Mutations in a minibinder designed against Corallococcus Imm1

The target is the immunity protein Imm1 from Corallococcus.

Target sequence: MRVISLSVDNRSGNRNREEETDEPTWEQVERAFQSLDARRHTMLTLEADEEDHGLIVGGGGGLYVVTVHRYPEIFTLTSAETDAGEAVRLTIGGQEGIFAKNLCVGVDQALLAMRRYFETCELERSMRWVAE

Starting binder sequence: MKINFNGIPISIELEEEDGKVIVRSSIFRPGNIKEKTVPAKSIEDVKSKFEMTEDEDKSTIEFKDGSKVEITFNKKTKEITKKLIKPKQ

In silico complex, binder last:
Amino acid sequence: MRVISLSVDNRSGNRNREEETDEPTWEQVERAFQSLDARRHTMLTLEADEEDHGLIVGGGGGLYVVTVHRYPEIFTLTSAETDAGEAVRLTIGGQEGIFAKNLCVGVDQALLAMRRYFETCELERSMRWVAE
Amino acid sequence: MKINFNGIPISIELEEEDGKVIVRSSIFRPGNIKEKTVPAKSIEDVKSKFEMTEDEDKSTIEFKDGSKVEITFNKKTKEITKKLIKPKQ
Repeated sequence: MRVISLSVDNRSGNRNREEETDEPTWEQVERAFQSLDARRHTMLTLEADEEDHGLIVGGGGGLYVVTVHRYPEIFTLTSAETDAGEAVRLTIGGQEGIFAKNLCVGVDQALLAMRRYFETCELERSMRWVAE
Repeated sequence: MKINFNGIPISIELEEEDGKVIVRSSIFRPGNIKEKTVPAKSIEDVKSKFEMTEDEDKSTIEFKDGSKVEITFNKKTKEITKKLIKPKQ
């Protein structure tokens, strides 16, 4: 199992022109992640060569939600905090969302999870994930 | 005219067709698309909000005329439901 596709949204008003890259390199994935600004680019997706298996990063500007899905399972990366905390406002997939603070992670955690998934299509087990 | 809102795991597309708005939604896979026609006549200036909770994910789409569509993903059953909310008079 390997990552075969990278997608990033590209939004202007209510319009979205998805940007797709086949057979991405890690450098392309990292640049796409850096482009997330919670406004023009709000969501990054890695897809594996198996159906309904991928990683999604949403947000931007230093705060992100990271989810791995492998139908019917969905895993969301949690921060080290055990408490939900205050609600956090993020724009993902063109929608303004309300998220528990402990479901939001920083740049280093997001990149670590993305790198592991890019290399192995597995969860980064050094961090905590909530199964849905 | 079409626009989309992508969530986790809900994919949402809105289309204007023949004076109607069609709301299409799916989970994980495009092949399982569910459609609903709503009384709104335009997708201009729509607002979309999303809430992720332990039990469900909910997208609320508010149209210019004040009508709303709530799209809910139940995390236990893995099913999507759509609810039309009419504007108050």

Every structure and outcome here is a computed view of the interface, and none has been measured in a laboratory.

The first variant is G7I/F28E/R29N/M52L. In the starting binder, Gly7 grazes the target's Gln95, Phe28 rests against Asp52, His69, Tyr71 and Ile74, Arg29 forms a salt bridge with Asp52, and Met52 touches Ile98 and Phe99. The variant is predicted to bind far more weakly, with no reliable placement on the target. A carboxylate suits the largely aromatic surroundings of position 28 poorly, though any of the mutations could contribute.

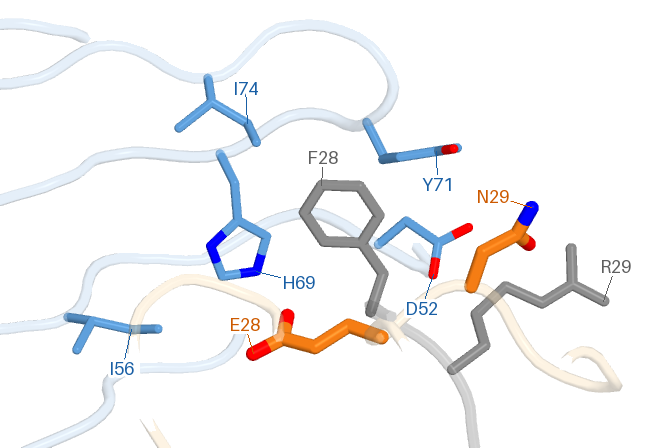
F28E and R29N near the target's Asp52, His69 and Tyr71, with old side chains gray, new ones orange and target residues blue. In every panel, a dashed line is a polar contact in that particular model; the discussion ignores those that don't recur across predictions.

F28I alters only the binder's ring beside the target's His69, Tyr71 and Ile74. It is predicted to destabilize the complex greatly, leaving the binding mode uncertain. Isoleucine is also hydrophobic, so the site probably needs the reach or flat face of phenylalanine.

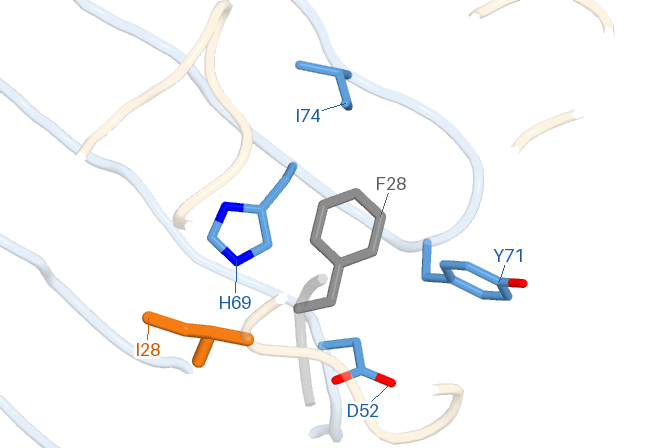
F28I, laid onto the earlier pose, with the target's Asp52, His69, Tyr71 and Ile74.

N6F replaces a binder asparagine that touches the target's Met43 and shares a backbone hydrogen bond with Gly93. Predicted binding is essentially unchanged, and the starting design remains the current lead. Phenylalanine keeps both interactions, although the binder's Ser48 loses its backbone bond to Glu96. Position 6 may matter mainly for its backbone.

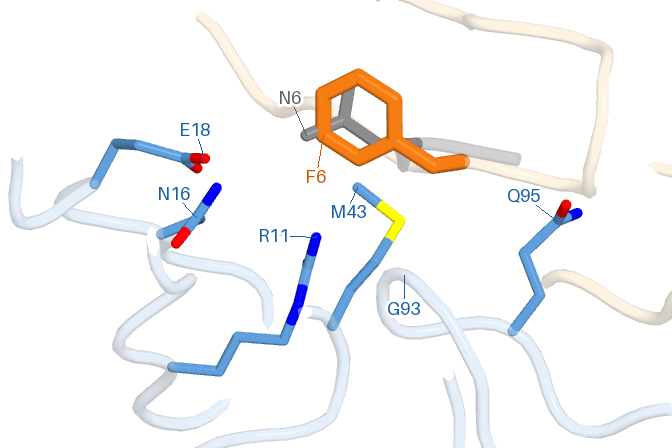
N6F beside the target's Met43 and Gly93.

K75E reverses the charge of a binder loop residue that forms a salt bridge with the target's Glu132. The mutation is expected to hurt badly, and no dependable complex emerges. It probably turns attraction into repulsion.

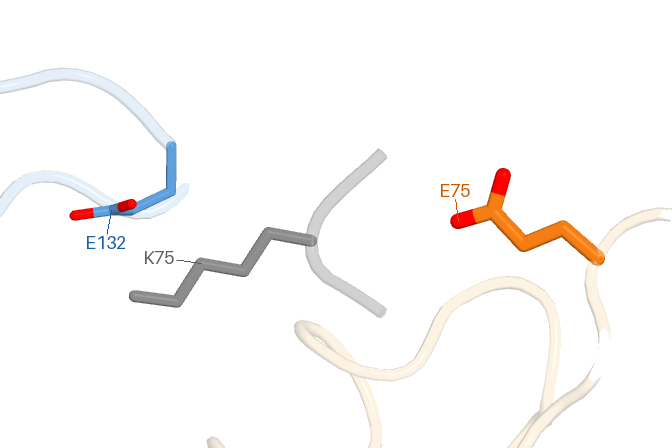
K75E, laid onto the earlier pose, with the target's Glu132.

M52Q puts an amide where the binder's methionine lies against the target's Phe99 and bonds through its backbone to Ile98. The predicted effect is neutral, and the mutation is not kept. Glutamine only skims Ile98, Phe99, Ala100 and Leu103, but a new hydrogen bond from the backbone of the binder's Ile10 to Gln95 may compensate.

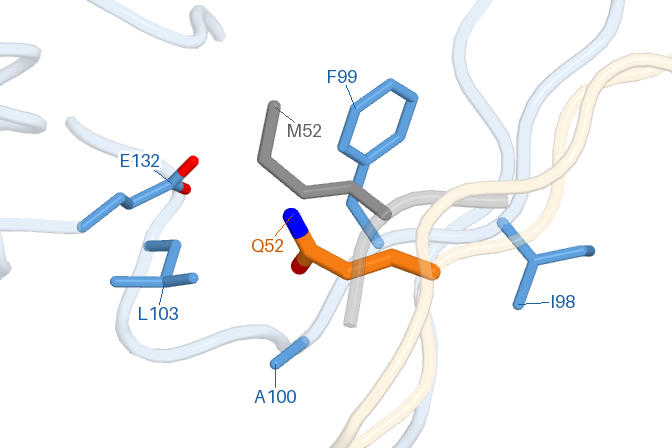
M52Q near the target's Ile98, Phe99, Ala100 and Leu103.

V46A trims a binder loop residue that only brushes the target's Asn14. The result is expected to be a much weaker binder, without a well-defined position. So slight a contact does not explain this; valine may support the binder's own loop.

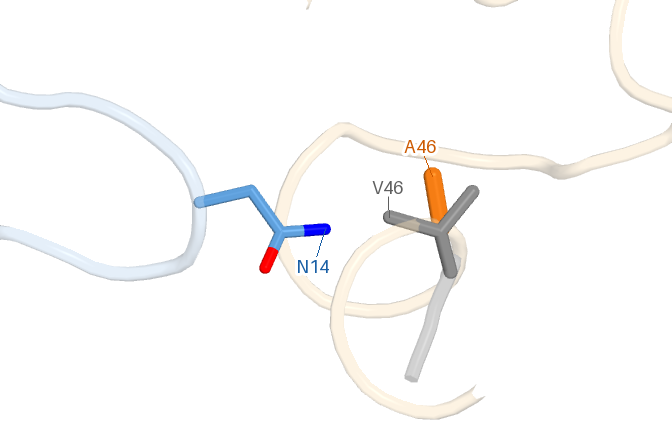
V46A, laid onto the earlier pose, with the target's Asn14.

In F5Y/R29Q/I43F/V46F, the binder residues replaced are Phe5, which lies over the target's Gly94 and Gln95, Arg29, paired with Asp52, and Ile43 and Val46, both at the fringe of Asn14. Much weaker binding is predicted, and the binder cannot be placed reliably. The added rings may crowd the region near Asn14, but their effect cannot be separated from the rest.

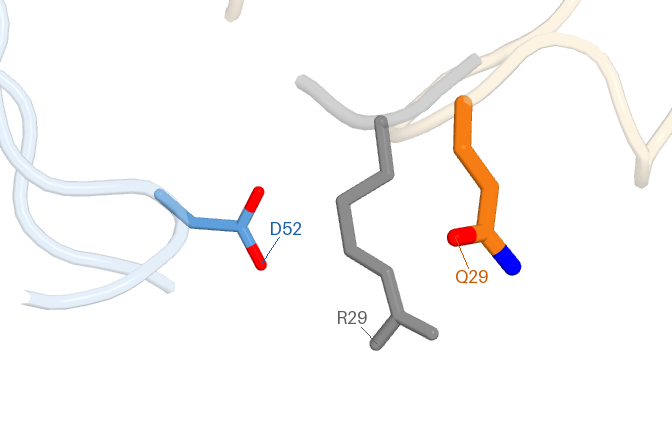
R29Q, laid onto the earlier pose, with the target's Asp52.

K49N changes a binder strand residue in glancing contact with the target's Gln95 and Glu96. It makes no appreciable predicted difference and is set aside. Asparagine touches the same residues just as lightly, suggesting that the lysine's charge contributes little.

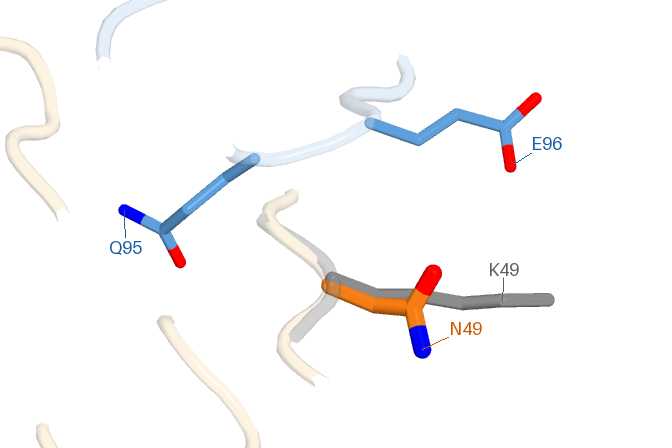
K49N beside the target's Gln95 and Glu96.

K49F/F50Q/E54A revisits that lysine along with the binder's Phe50, which covers the target's Gln95 and Phe99 and pairs through its backbone with Glu96 and Ile98. The binder's Glu54 has no regular partner. This variant is predicted to bind more tightly and becomes the current lead. Phe49 spreads over the target's Glu96, Gly97 and Ile98, while Gln50 retains the old contacts and adds a hydrogen bond to the Ile92 backbone. The binder's Glu51 also reaches Ile98, whereas Ala54 stays clear. Broader coverage of the target strand and a satisfied backbone group plausibly both help, though neither is tested alone.

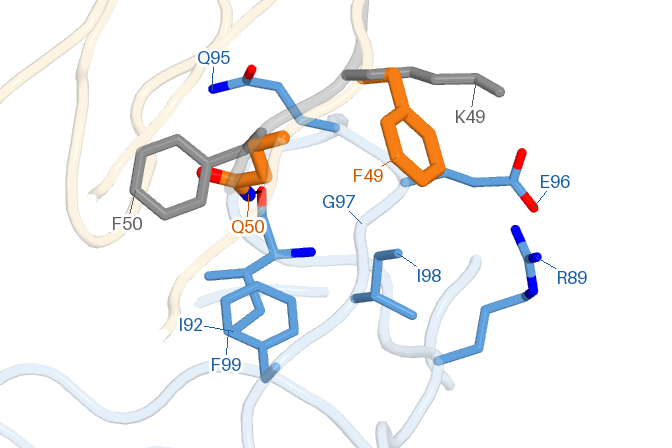
F50Q and K49F with the target's Ile92, Gln95, Glu96, Gly97, Ile98 and Phe99.

I3D/R29Q/V46M is built on that lead, where the binder's Ile3 touches the target's Asn14, the Val46 backbone bonds to Asn14, and Arg29 now has no consistent contact. The combination is predicted to destabilize the complex. Yet Asp3 gains a salt bridge with the target's Arg15 and a hydrogen bond to the Asn16 backbone, Gln29 meets Tyr71, and Met46 keeps the backbone bond. These contacts do not account for the loss, whose source may lie within the binder.

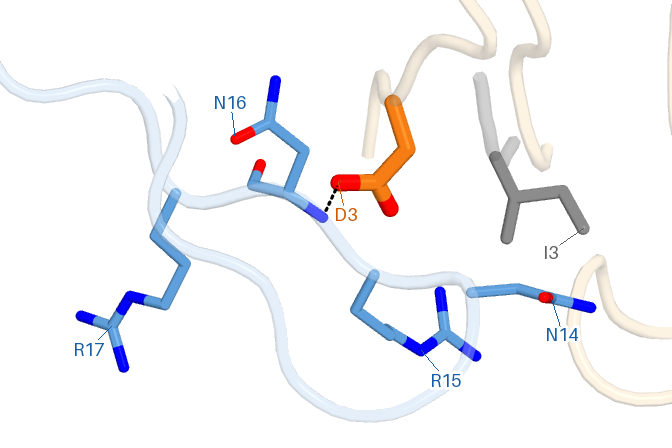
I3D among the target's Asn14, Arg15 and Asn16.

D57Q neutralizes a binder aspartate close to the target's Glu132. It is predicted to stabilize the complex, and this variant becomes the current lead. Gln57 makes no lasting contact, so the likely benefit is relief of repulsion between like charges. Elsewhere, the binder's Pro9 regains the target's Ile74, and Phe28 trades Ile56 for Tyr71.

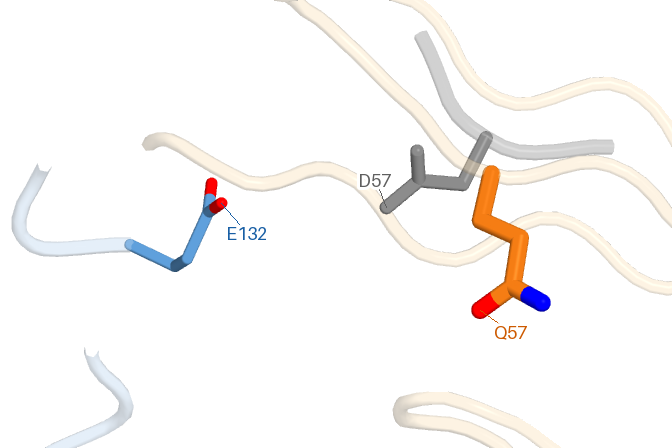
D57Q near the target's Glu132.

N4Q/V46Q/Q50N alters the binder's Asn4, hydrogen-bonded to the target's Arg11 and Asn16, Val46, bonded to Asn14, and Gln50, whose side chain now bonds to the backbone of Ile92 and Gln95. It is expected to hurt severely. Gln46 still bonds to Asn14, but Gln4 keeps only its backbone bond to Arg11, and Asn50 loses its side-chain bonds and its contact with Phe99. Amide length appears to matter, since one methylene can move a donor out of range.

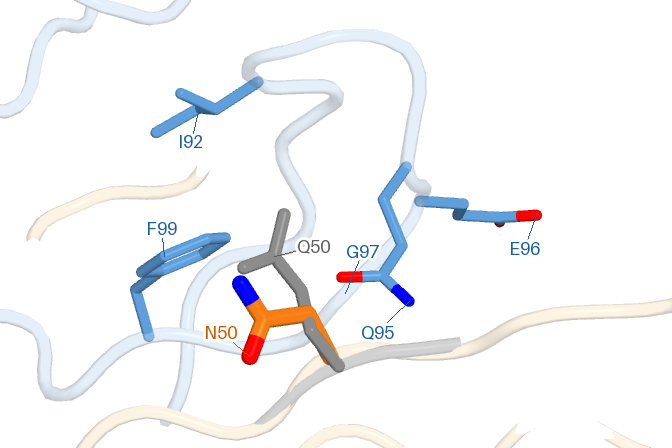
Q50N with the target's Ile92, Gln95 and Phe99.

R29G removes a binder side chain that by now only grazes the target's Asp52. Predicted binding holds steady, and the current lead stays. Glycine bonds to Asp52 through its backbone, so the arginine seems dispensable here.

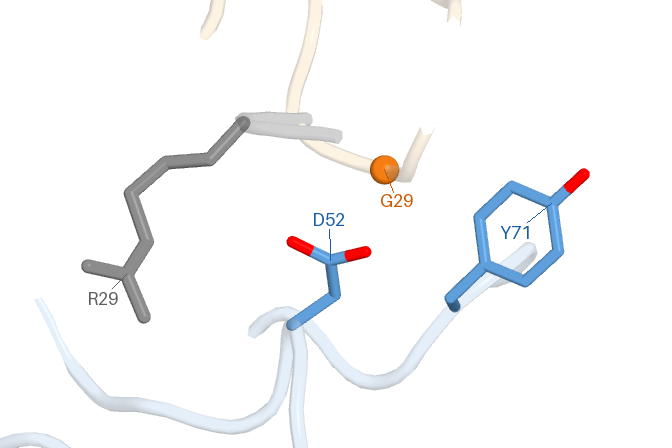
R29G beside the target's Asp52 and Tyr71, with the old binder laid onto the new pose.

N4S/N6H/F28M/K75N changes the binder residues facing, respectively, the target's Arg11 and Asn16, Met43 and Gly93, the His69 patch, and Glu132. The variant is predicted to bind more weakly. His6 preserves its contacts, but Ser4 lacks the side-chain hydrogen bonds, Met28 leaves Asp52 and His69, and Asn75 touches Glu132 without a salt bridge. Any of these losses could be responsible.

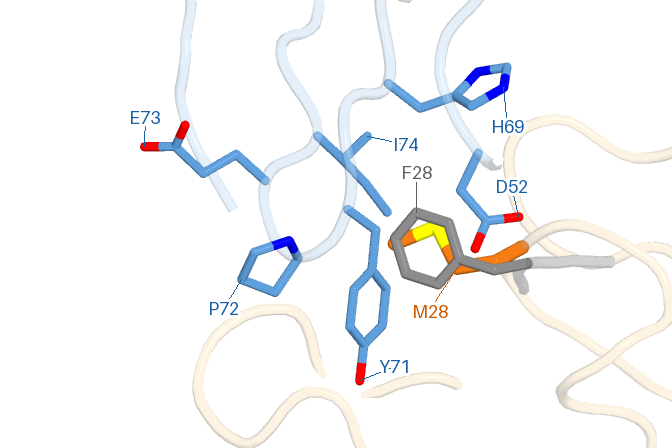
F28M with the target's Asp52, His69, Tyr71 and Ile74.

G7N/F28I/S59T involves the binder's Gly7, now just touching the target's Met43 and Ile56, Phe28 in its aromatic patch, and Ser59, hydrogen-bonded to Gln95. A far weaker binder is expected. Asn7 gains a bond to Gln95 while Thr59 loses one, and Ile28 retains only His69. F28I was already damaging alone in the starting design, making it the likeliest cause.

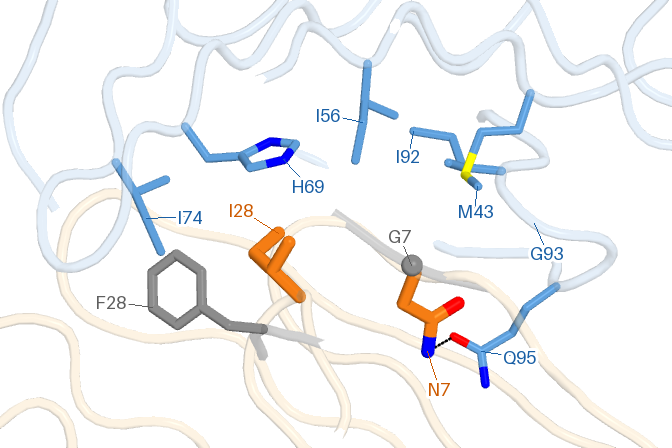
F28I and G7N with the target's Met43, Ile56, His69, Ile74 and Gln95.

F5L/I8L/F49M swaps hydrophobic residues in the binder: Phe5 over the target's Gly94 and Gln95, Ile8 among Ile56, Val65, Thr67 and Ile92, and Phe49 along Glu96 to Ile98. These mutations are together expected to hurt. Leu5 gives up Gly94, Leu8 gives up Thr67, and Met49 no longer reaches Ile98. Similar chemistry with a different shape seems to cover the surface less well.

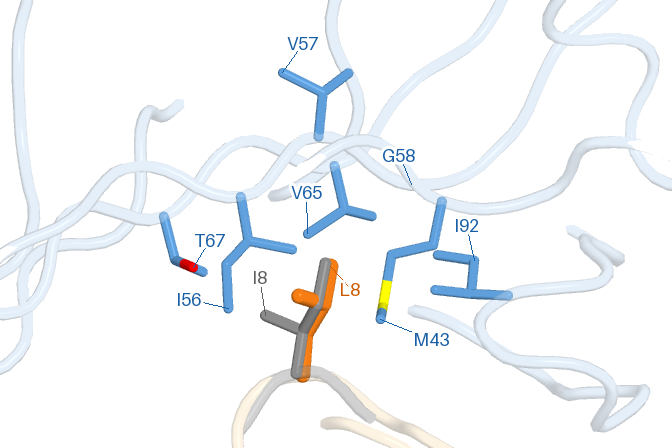
I8L among the target's Ile56, Val65, Thr67 and Ile92.

F28L/R29K/S48I/Q50K replaces the binder's Phe28 at the target's His69 patch, Arg29 near Asp52, Ser48 against Gln95, and Gln50, bonded to Ile92 and Gln95. The complex is predicted to be greatly destabilized. Lys29 and Ile48 behave like their predecessors, but Leu28 holds only His69, and Lys50 keeps the strand pairing without the side-chain bonds. The changes at 28 and 50 are the more plausible culprits.

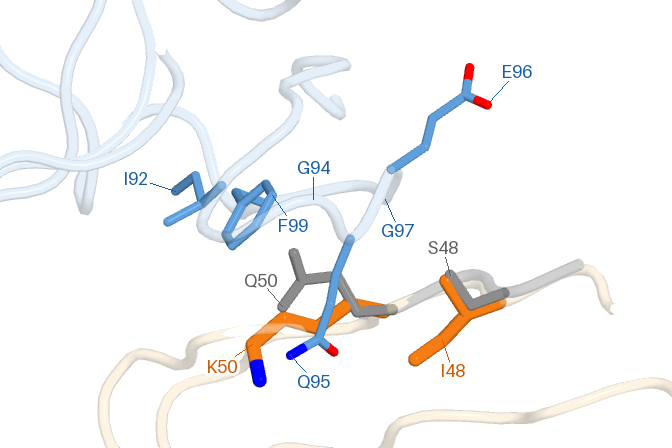
Q50K and S48I with the target's Ile92, Gln95, Glu96 and Phe99.

F28Y/P30H/Q50F adds a hydroxyl to the binder's ring beside the target's His69, replaces Pro30 at the edge of Glu51, and exchanges the hydrogen-bonding Gln50 for the original phenylalanine. It is predicted to bind much more weakly. Tyr28 contacts only Ile56 and His69, and His30 skims Asp52. Phe50 cannot donate side-chain hydrogen bonds, and the binder's Phe49 and Glu51 lose Gly97 and Ile98, respectively. A poorer fit along this strand may contribute, though no mutation is isolated.

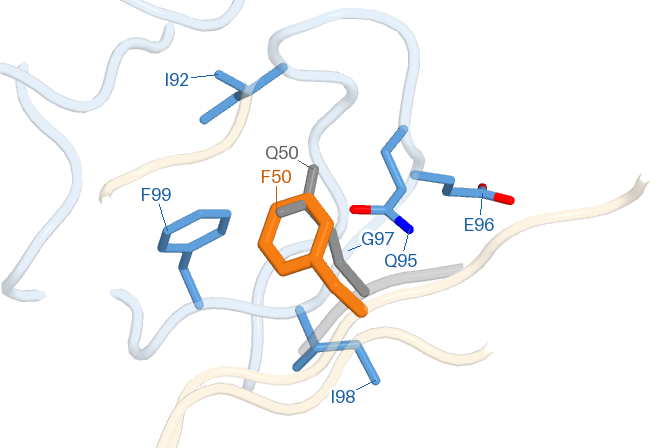
Q50F with the target's Ile92, Gln95, Gly97 and Phe99.

M1E/P9N/R29G/P30A changes the binder's Met1, which has no regular partner, Pro9, against the target's Ile74, and Arg29 and Pro30, lightly touching Asp52 and Glu51. The variant is expected to be a stronger binder and becomes the current lead. Glu1 forms a salt bridge with the target's Arg15, while Asn9 and Gly29 make only faint contacts. The binder's Ala30 and Ile27 settle against Tyr71 as Phe28 leaves Tyr71 and Ile74. R29G alone was neutral, so the gain probably involves the new charge pair, the rearranged loop, or both.

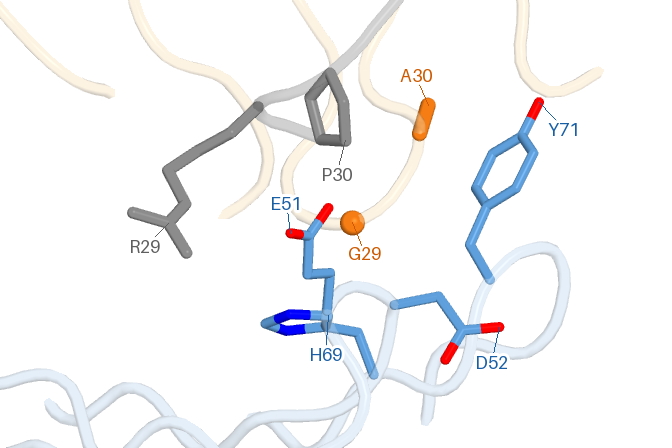
R29G and P30A with the target's Glu51, Asp52, His69 and Tyr71, the old binder laid onto the new pose.

This design is the best overall and is predicted to bind far more tightly than the start, with a well-defined modelled interface. It carries M1E/P9N/R29G/P30A/K49F/F50Q/E54A/D57Q.

Final binder sequence: EKINFNGINISIELEEEDGKVIVRSSIFGAGNIKEKTVPAKSIEDVKSFQEMTADEQKSTIEFKDGSKVEITFNKKTKEITKKLIKPKQ

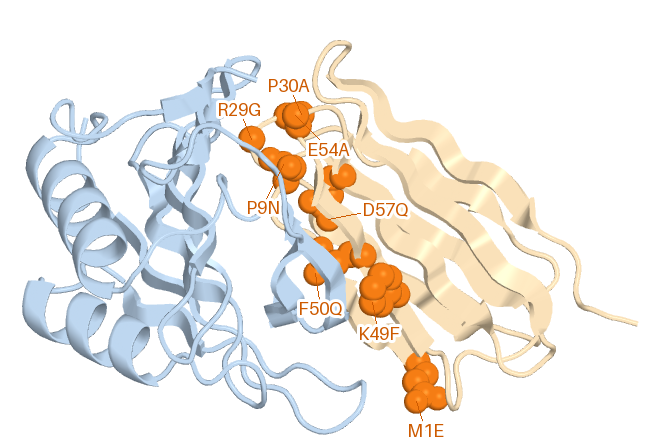
The final complex, with the target pale blue, the binder pale orange and side chains that differ from the start as orange spheres.

The predictions favor a binder that pairs its backbone with the target strand from Glu96 to Ala100. Along it, binder position 49 suits a ring over Gly97 and Ile98, and position 50 a glutamine long enough to bond to the backbone of Ile92 and Gln95. The target's hydrophobic Ile56, Val65 and Ile92 suit isoleucine at binder position 8. At position 28, phenylalanine beside the target's His69 is preferred, since every variant replacing it fares worse.

Polar contacts complete the favored interface: the binder's Asn4 against the target's Arg11 and Asn16, Glu1 opposite Arg15, and Lys75 opposite Glu132, with a neutral residue at 57. Binder positions 6 and 52 tolerate the single substitutions tried, and 29 needs no side chain. The predictions argue against acidic residues near the target's Glu132, against altering the amide lengths at binder positions 4 and 50, though these were changed only in combination, and against replacing Val46, however slight its contact appears.